Side-chain substitutions in a minibinder against an MPN domain-containing protein

The target is an MPN domain-containing protein from Sphingomonadales.

Target sequence: MSARSAERIELLDDSIEVERTFICFRRAMTQMLRGQLVQRPILSNDQMLLDYLRSRMAFEPIEQLRVLFLNAGNELIGDEVLGVGSVSGVYASPREILKRCLDLGATAILLVHNHPSGCSKPSHADRELTEKIARAASCLNVVVHDHLIVARNGTTSFRKAGYL

Starting binder sequence: GLTDEEKAEKIRQVLYKAYDLAYDYYDNKGKMTIDEQIDVLLSIFEGFHREVAKYAVTEEDYEFLRIVQEQIDKLKKLKKKRAQ

Backbone model:
């Protein structure tokens, strides 16, 4: 291996090392924020919840749909990524989401997804998926409290915006 | 001094600030050299560690401090290596 090739490999290793320290820091911060959330009922307009979700998801490079599963007291009983997307959007199965509701005994859910672009505006696809999930959930007496889109620049609530 | 609940509230405020600083770093890191990234992250991590340490009460608080100190140590070692 030439001296220039070894130097380039070492520079890539340094960049990876820096990125890993940021990831570890972010995860540690997120864990502390989550610890505070599990001590209380969850409300979609709670600033602590919004800060947790932005910390958890705003730095993700691809779209994810996260589902927060709640009991009758709105306490968090599950927090799972159930949809993963590409640059063209997120896909999620209402069947899989509702199966998890039944498995966990959830009576309510919050839908959360991120926009890596930094903009929290809902797409038409986001709205259509949300409607499909809400209709299916209604049949099983599971409430969709809200759908939150989180991005580095802010969050959008479907309920506040009138889409739910 | 402060009660345990007042200390927890102080830590919550520190966490909110840390989120904002992390966001600013992430949004601007593409414009930074590796050495600039190291210096910015050290400033963030050391500042955050120092503020949390003032108010730490729970096992979770101390676990967080340990994790952040490990990242500080890694960045300081990397900075020293690159200065050679």
């Amino acid at each position: 291996m030439s001296a220039r090739s070894a130097e380039r490999i070492e520079l890539l290793d340094d960049s990876i090392e820096v990125e890993r320290t940021f990831i570890c820091f972010r995860r540690a911060m997120t864990q502390m924020l989550r610890g505070q959330l599990v001590q209380r009922p969850i409300l979609s307009n709670d600033q602590m919840l919004l800060d947790y979700l932005r910390s958890r998801m705003a730095f993700e490079p691809i779209e994810q749909l996260r589902v927060l599963f709640l009991n009758a007291g709105n306490e968090l009983i599950g927090d799972e990524v159930l949809g993963v997307g590409s640059v063209s959007g997120v896909y999620a199965s209402p069947r899989e989401i509702l199966k998890r509701c039944l498995d966990l005994g959830a009576t309510a859910i919050l839908l959360v997804h991120n926009h890596p672009s930094g903009c929290s505006k809902p797409s038409h696809a986001d709205r259509e998926l949300t409607e499909k999930i809400a209709r299916a959930a209604s049949c099983l007496n599971v409430v969709v409290h809200d759908h939150l889109i989180v991005a580095r620049n802010g969050t959008t609530s479907f309920r506040k915006a009138g889409y739910l | 001094g402060l009660t345990d609940e007042e200390k927890a509230e102080k830590i919550r405020q520190v966490l909110y600030k840390a989120y904002d600083l992390a966001y600013d770093y992430y949004d601007n890191k593409g414009k930074m050299t590796i050495d600039e990234q190291i210096d910015v992250l050290l400033s963030i991590f050391e500042g955050f560690h120092r503020e949390v340490a003032k108010y730490a009460v729970t096992e979770e608080d101390y676990e967080f401090l340990r994790i952040v100190q490990e990242q500080i140590d890694k960045l300081k070692k990397l900075k020293k290596k690159r200065a050679q």

All structures here, and all gains, losses and unchanged outcomes, are computed estimates rather than measurements.

Step 1. With the starting binder as the baseline, what does E to N at position 60, in helix 3, do?

Result: The substitution is predicted to be tolerated. Both side chains only graze target M32 and G35, so the charge probably matters little here. The baseline stays.

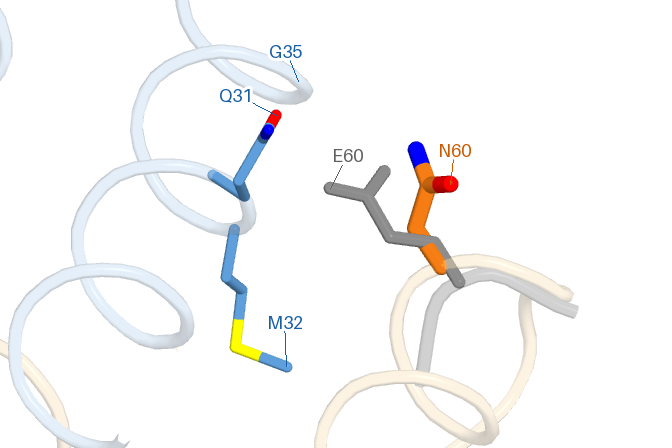
E to N at position 60, with the old side chain in gray, the new one in orange and target Q31, M32 and G35 in blue. Here and below, any dashes link polar atoms that lie close in one sampled model; some don't hold up in repeat predictions, and the text doesn't count them.

Step 2. How does Y to D at position 26, in helix 1, fare?

Result: Computed binding is about the same. Tyrosine lies against target F22, F59 and R152, whereas aspartate reaches only F22. Elsewhere, binder V52 meets target M32. The baseline keeps Y26.

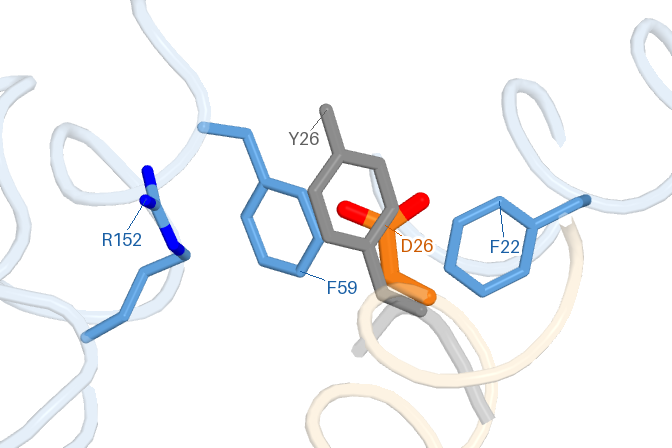
Y to D at position 26, beside target F22, F59 and R152.

Step 3. What follows from pairing K to L at position 29, in helix 1, with K to R at position 74, in helix 3?

Result: The pair is predicted to be neutral and is not kept. Leucine gives up the salt bridge to target E19, while arginine turns a glancing contact with target T21 into a closer one. Binder V52 also meets target M32. These changes may cancel, or each may be small.

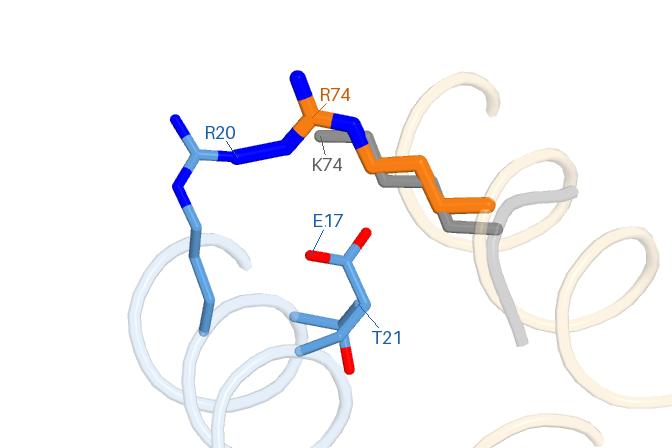
K to R at position 74, near target E17, R20 and T21.

Step 4. Does R to K at position 82, in helix 3, matter?

Result: The calculation shows no clear preference, so R82 stays. Lysine loses arginine's packing against target D14 but preserves the salt bridge, suggesting that either positive side chain serves.

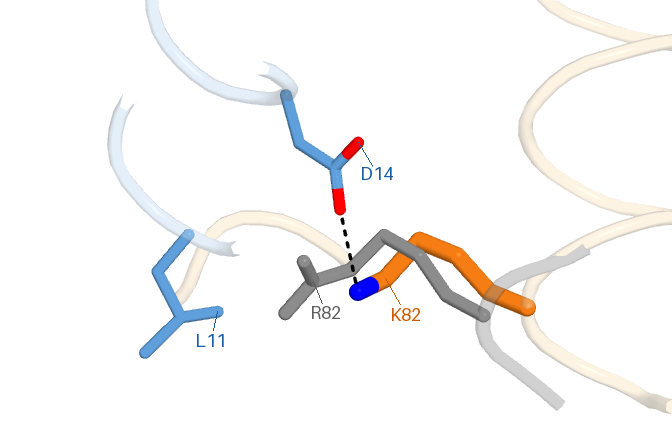
R to K at position 82, with target L11 and D14.

Step 5. What is the effect of L to E at position 41, in helix 2?

Result: It is predicted to be tolerated. A nonpolar contact with target F22 gives way to a hydrogen bond with target T21, and binder L75 loses touch with target V18. The new bond may offset the lost packing. L41 remains.

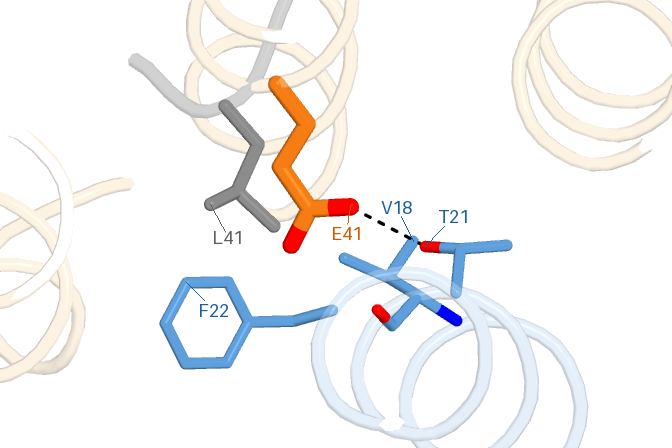
L to E at position 41, among target V18, T21 and F22.

Step 6. How does the design respond to Y to E at position 16, in helix 1?

Result: Computed binding holds level, and the baseline is unchanged. Tyrosine rests against target D51, and glutamate puts a like charge near it. Repulsion would be expected, so the contacts do not explain the lack of a penalty.

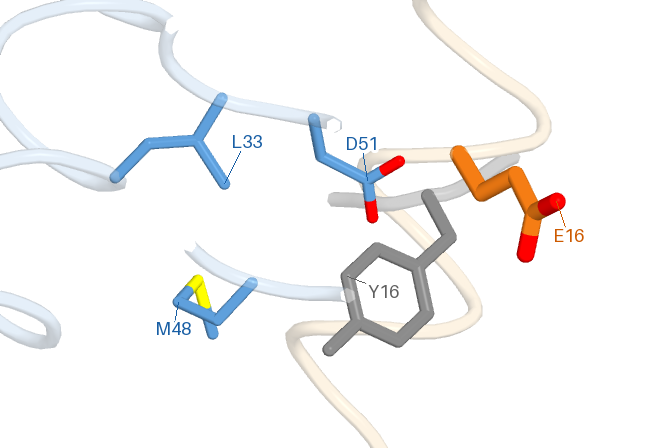
Y to E at position 16, near target L33, M48 and D51.

Step 7. What about Y to H at position 19, in helix 1?

Result: This is expected neither to help nor to hurt, and is set aside. The smaller ring still touches target R54 and S55 and adds D51, but loses M29, F59 and the hydrogen bond to R54. New contacts from binder R12, Y23 and V52 may compensate.

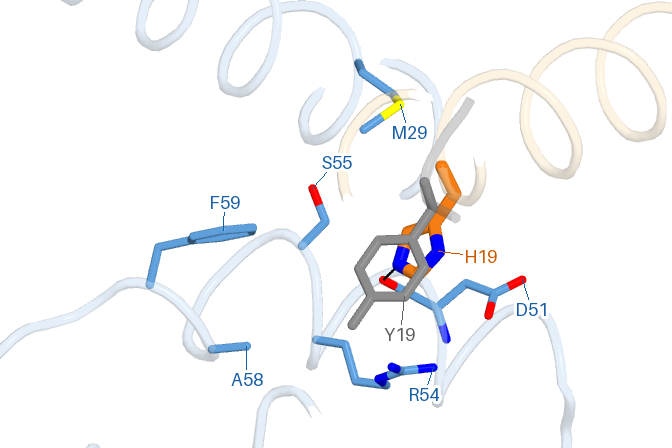
Y to H at position 19, with target M29, D51, R54, S55 and F59.

Step 8. What happens when Y to N at position 26 accompanies F to A at position 48, in helix 2?

Result: Together they are predicted to be tolerated. Asparagine retains target F22 and F59 but loses R152, and alanine still touches target F25. Neither binder ring appears essential, though the baseline keeps both.

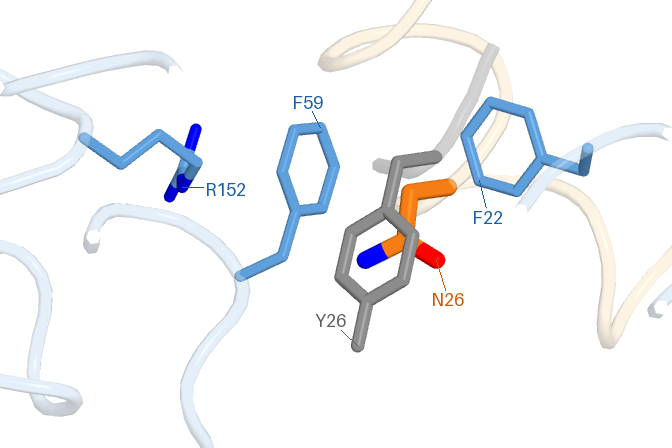
Y to N at position 26, beside target F22, F59 and R152.

Step 9. How do Y to R at position 16 and Y to V at position 19 fare together?

Result: The pair is predicted to be advantageous and enters the baseline. Where tyrosine simply touched target D51, arginine adds a salt bridge and also reaches target Q47. Valine keeps contact with target M29 and R54, giving up S55, F59 and the hydrogen bond to R54.

Nearby, binder R12 gains a hydrogen bond to target Q36, and binder Y23 settles against target R54 and bonds to its backbone. Charge pairing and the room left by a smaller side chain are plausible causes, but neither substitution can be credited alone.

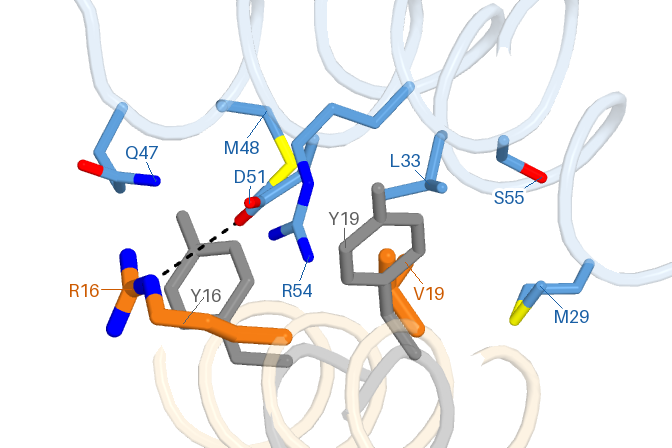
Y to R at position 16 and Y to V at position 19, with target M29, Q47, D51 and R54.

Step 10. On this baseline, what does E to H at position 60 do?

Result: Computed binding hardly moves, and E60 stays. Glutamate skims target Q31, M32 and G35, while histidine finds no lasting partner. As in step 1, the position looks peripheral.

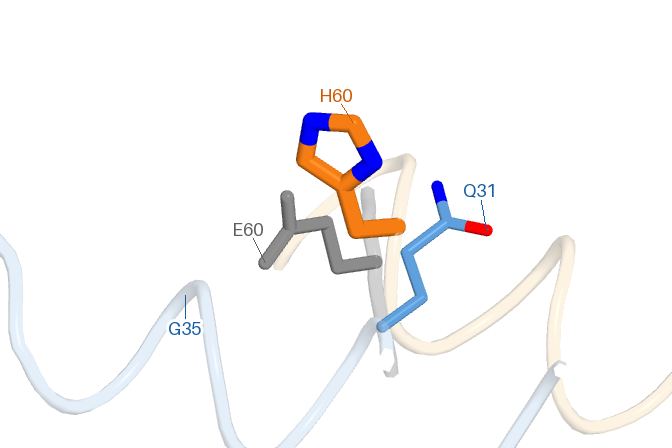
E to H at position 60, near target Q31 and G35.

Step 11. What comes of Y to L at position 23, in helix 1?

Result: The variant is predicted to bind better and becomes the baseline. Leucine drops tyrosine's contacts with target R54, including the backbone hydrogen bond, but stays against A58 and F59. Binder D27 now leans on target R152. A compact nonpolar side chain may fit this hydrophobic loop patch more comfortably.

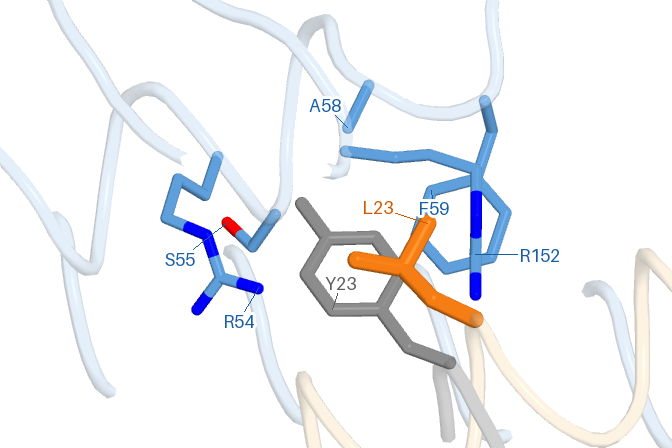
Y to L at position 23, with target R54, A58, F59 and R152.

Step 12. What if D to Q at position 24, in helix 1, is combined with F to Y at position 48?

Result: The calculation rates the pair level with the baseline, which stands. Position 24 has no persistent target contact either way. Tyrosine sits closer against target F25, and binder I34 gains target L11. Binder D27, F64 and I67, however, lose packing with target R152, F25 and A28 respectively, perhaps balancing those gains.

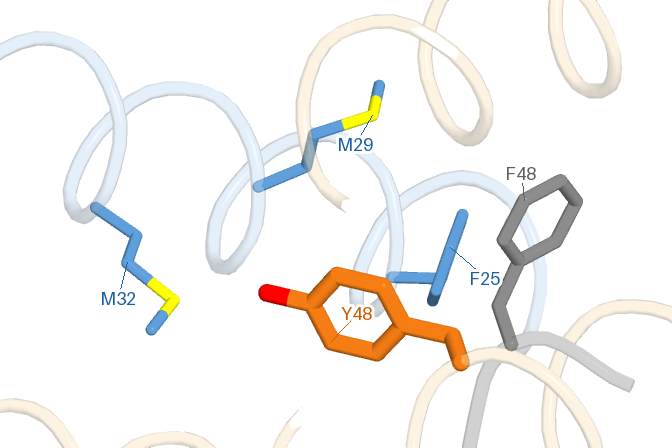
F to Y at position 48, near target F25, M29 and M32.

Step 13. Does K to N at position 74 alter the prediction?

Result: It is predicted to be tolerated, and is not carried forward. Both residues merely brush target E17 and T21, which suggests that lysine draws little benefit from the nearby acid.

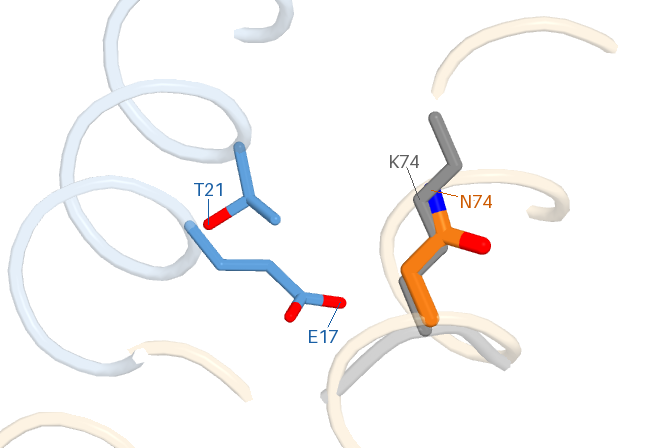
K to N at position 74, beside target E17 and T21.

Step 14. How does D to E at position 27, in helix 1, compare?

Result: Predicted binding is much the same, so D27 remains. Either acid lies against target R152 and forms a salt bridge with it, so length seems unimportant. An added hydrogen bond from binder Y26 to the backbone of target F59 brings no evident benefit.

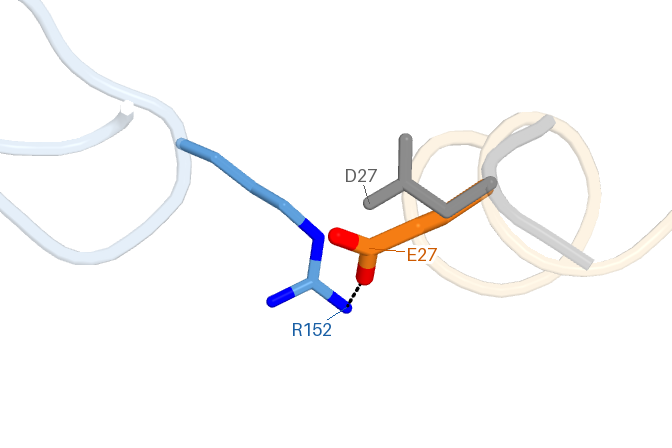
D to E at position 27, with target R152.

Step 15. What does Y to D at position 26 do on the present baseline?

Result: Computed binding goes up, and D26 is adopted. Aspartate preserves tyrosine's contacts with target F22 and F59 and adds a salt bridge to R152. Binder I11 gains target M32, while binder D27 loses its packing against R152.

The same substitution is neutral in step 2, where aspartate reaches only F22. The intervening changes at positions 16, 19 and 23 may place helix 1 so that the acid can pair with the target arginine.

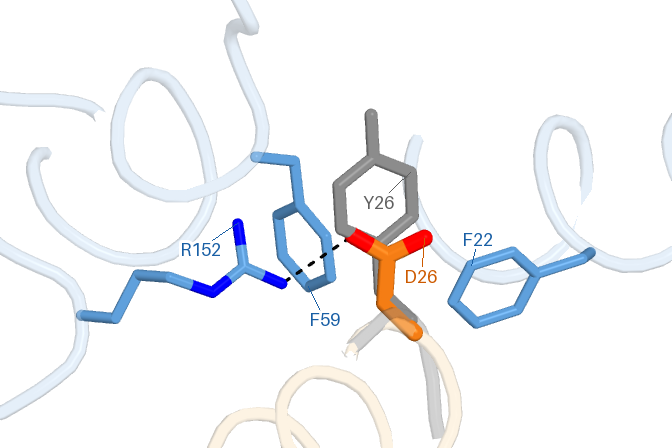
Y to D at position 26, among target F22, F59 and R152.

Step 16. What is the outcome of Q to T at position 71, in helix 3?

Result: The calculation favors neither, and Q71 is retained. The shorter threonine touches target T21 and C24 just as glutamine does, which may explain the tie. Binder I11 parts from target M32 at no apparent cost.

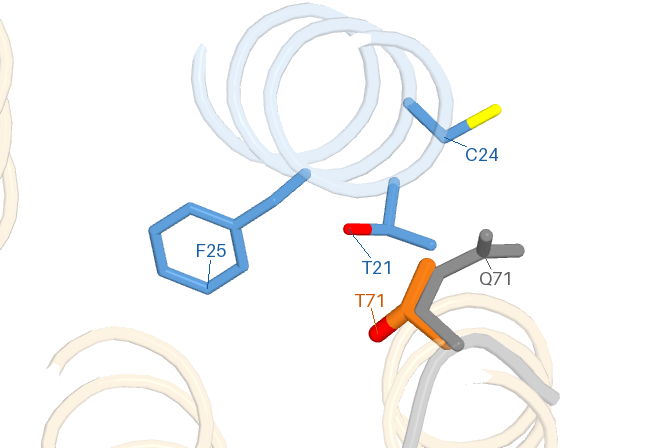
Q to T at position 71, near target T21, C24 and F25.

Step 17. How do D to N at position 26 and F to Y at position 45, in helix 2, act together?

Result: They are expected to make little difference, and neither is kept. Asparagine stays against target F22 and F59 but loses the R152 salt bridge. Tyrosine keeps the ring contacts with target T21 and F25, adding hydrogen bonds to T21 and to the backbone of T21 and F22. Binder K74 gains target T21, while binder I11 and D61 lose target M32. The gains may mask the losses.

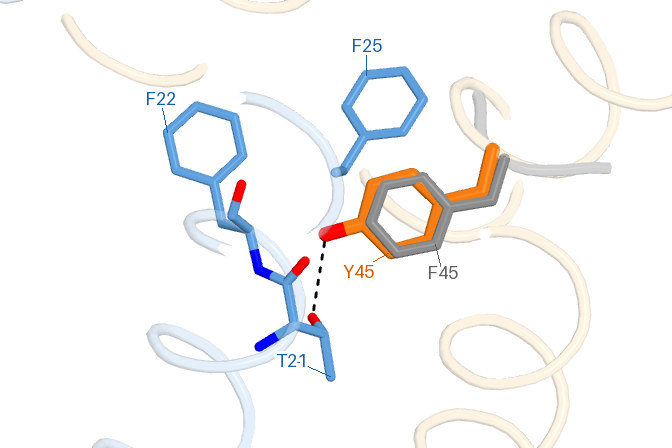
F to Y at position 45, with target T21, F22 and F25.

Step 18. What results from Y to V at position 25, in helix 1, together with F to A at position 48?

Result: The pair is favored by the calculation and joins the baseline. Valine still touches target F22, alanine still touches target F25, and binder A18 now reaches F25 too. Smaller side chains may let these target rings nestle closer. The alanine also appears in the neutral pair of step 8, but neither substitution is tested alone, so their shares are unknown.

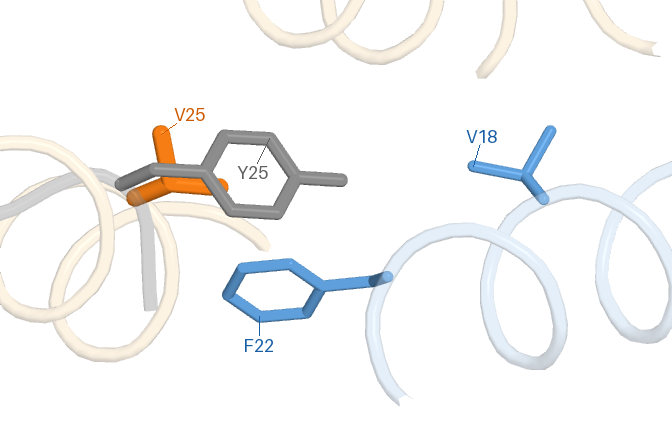
Y to V at position 25, beside target V18 and F22.

The best design overall carries R16, V19, L23, V25, D26 and A48, and is predicted to bind far better than the start.

Final binder sequence: GLTDEEKAEKIRQVLRKAVDLALDVDDNKGKMTIDEQIDVLLSIFEGAHREVAKYAVTEEDYEFLRIVQEQIDKLKKLKKKRAQ

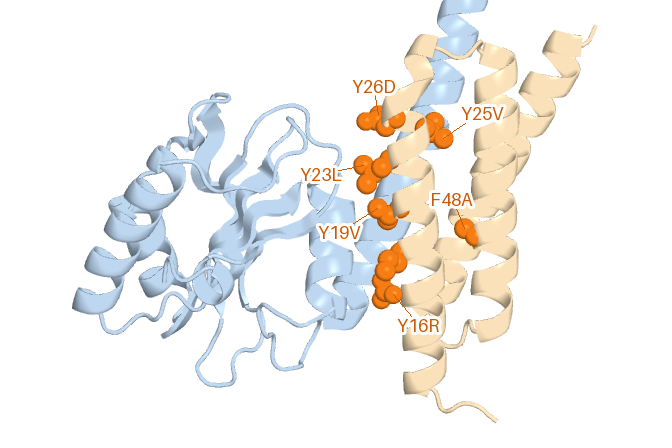
The whole final complex, with the target in pale blue, the binder in pale orange and side chains that differ from the start as orange spheres.

For this target, the predictions favor a nonpolar center with complementary charges around it. Binder A22, V25 and L41 cover target F22, while binder A18, I44, F45, A48 and V68 surround target F25. Binder L15 and F64 meet target M29 and M32, and binder L23 covers target A58 and F59. Many of these positions are never varied, so their roles rest on modelled contacts alone. Compact nonpolar side chains are favored at 23 and, as members of pairs, at 19, 25 and 48.

Around that center, the favored design has arginine at 16 facing target D51, and acids at 26 and 27 facing target R152. Either arginine or lysine at 82 pairs with target D14. The substitutions tried at 60, 71 and 74 leave computed binding about where it is.

No step is predicted to be damaging, so the advice on what to avoid is modest. The predictions lean away from crowding the binding face of helix 1 with tyrosines, since every favored step replaces one with another residue. They also caution against judging a side chain by added hydrogen bonds alone, or assuming that a neutral substitution stays neutral once its neighbors change.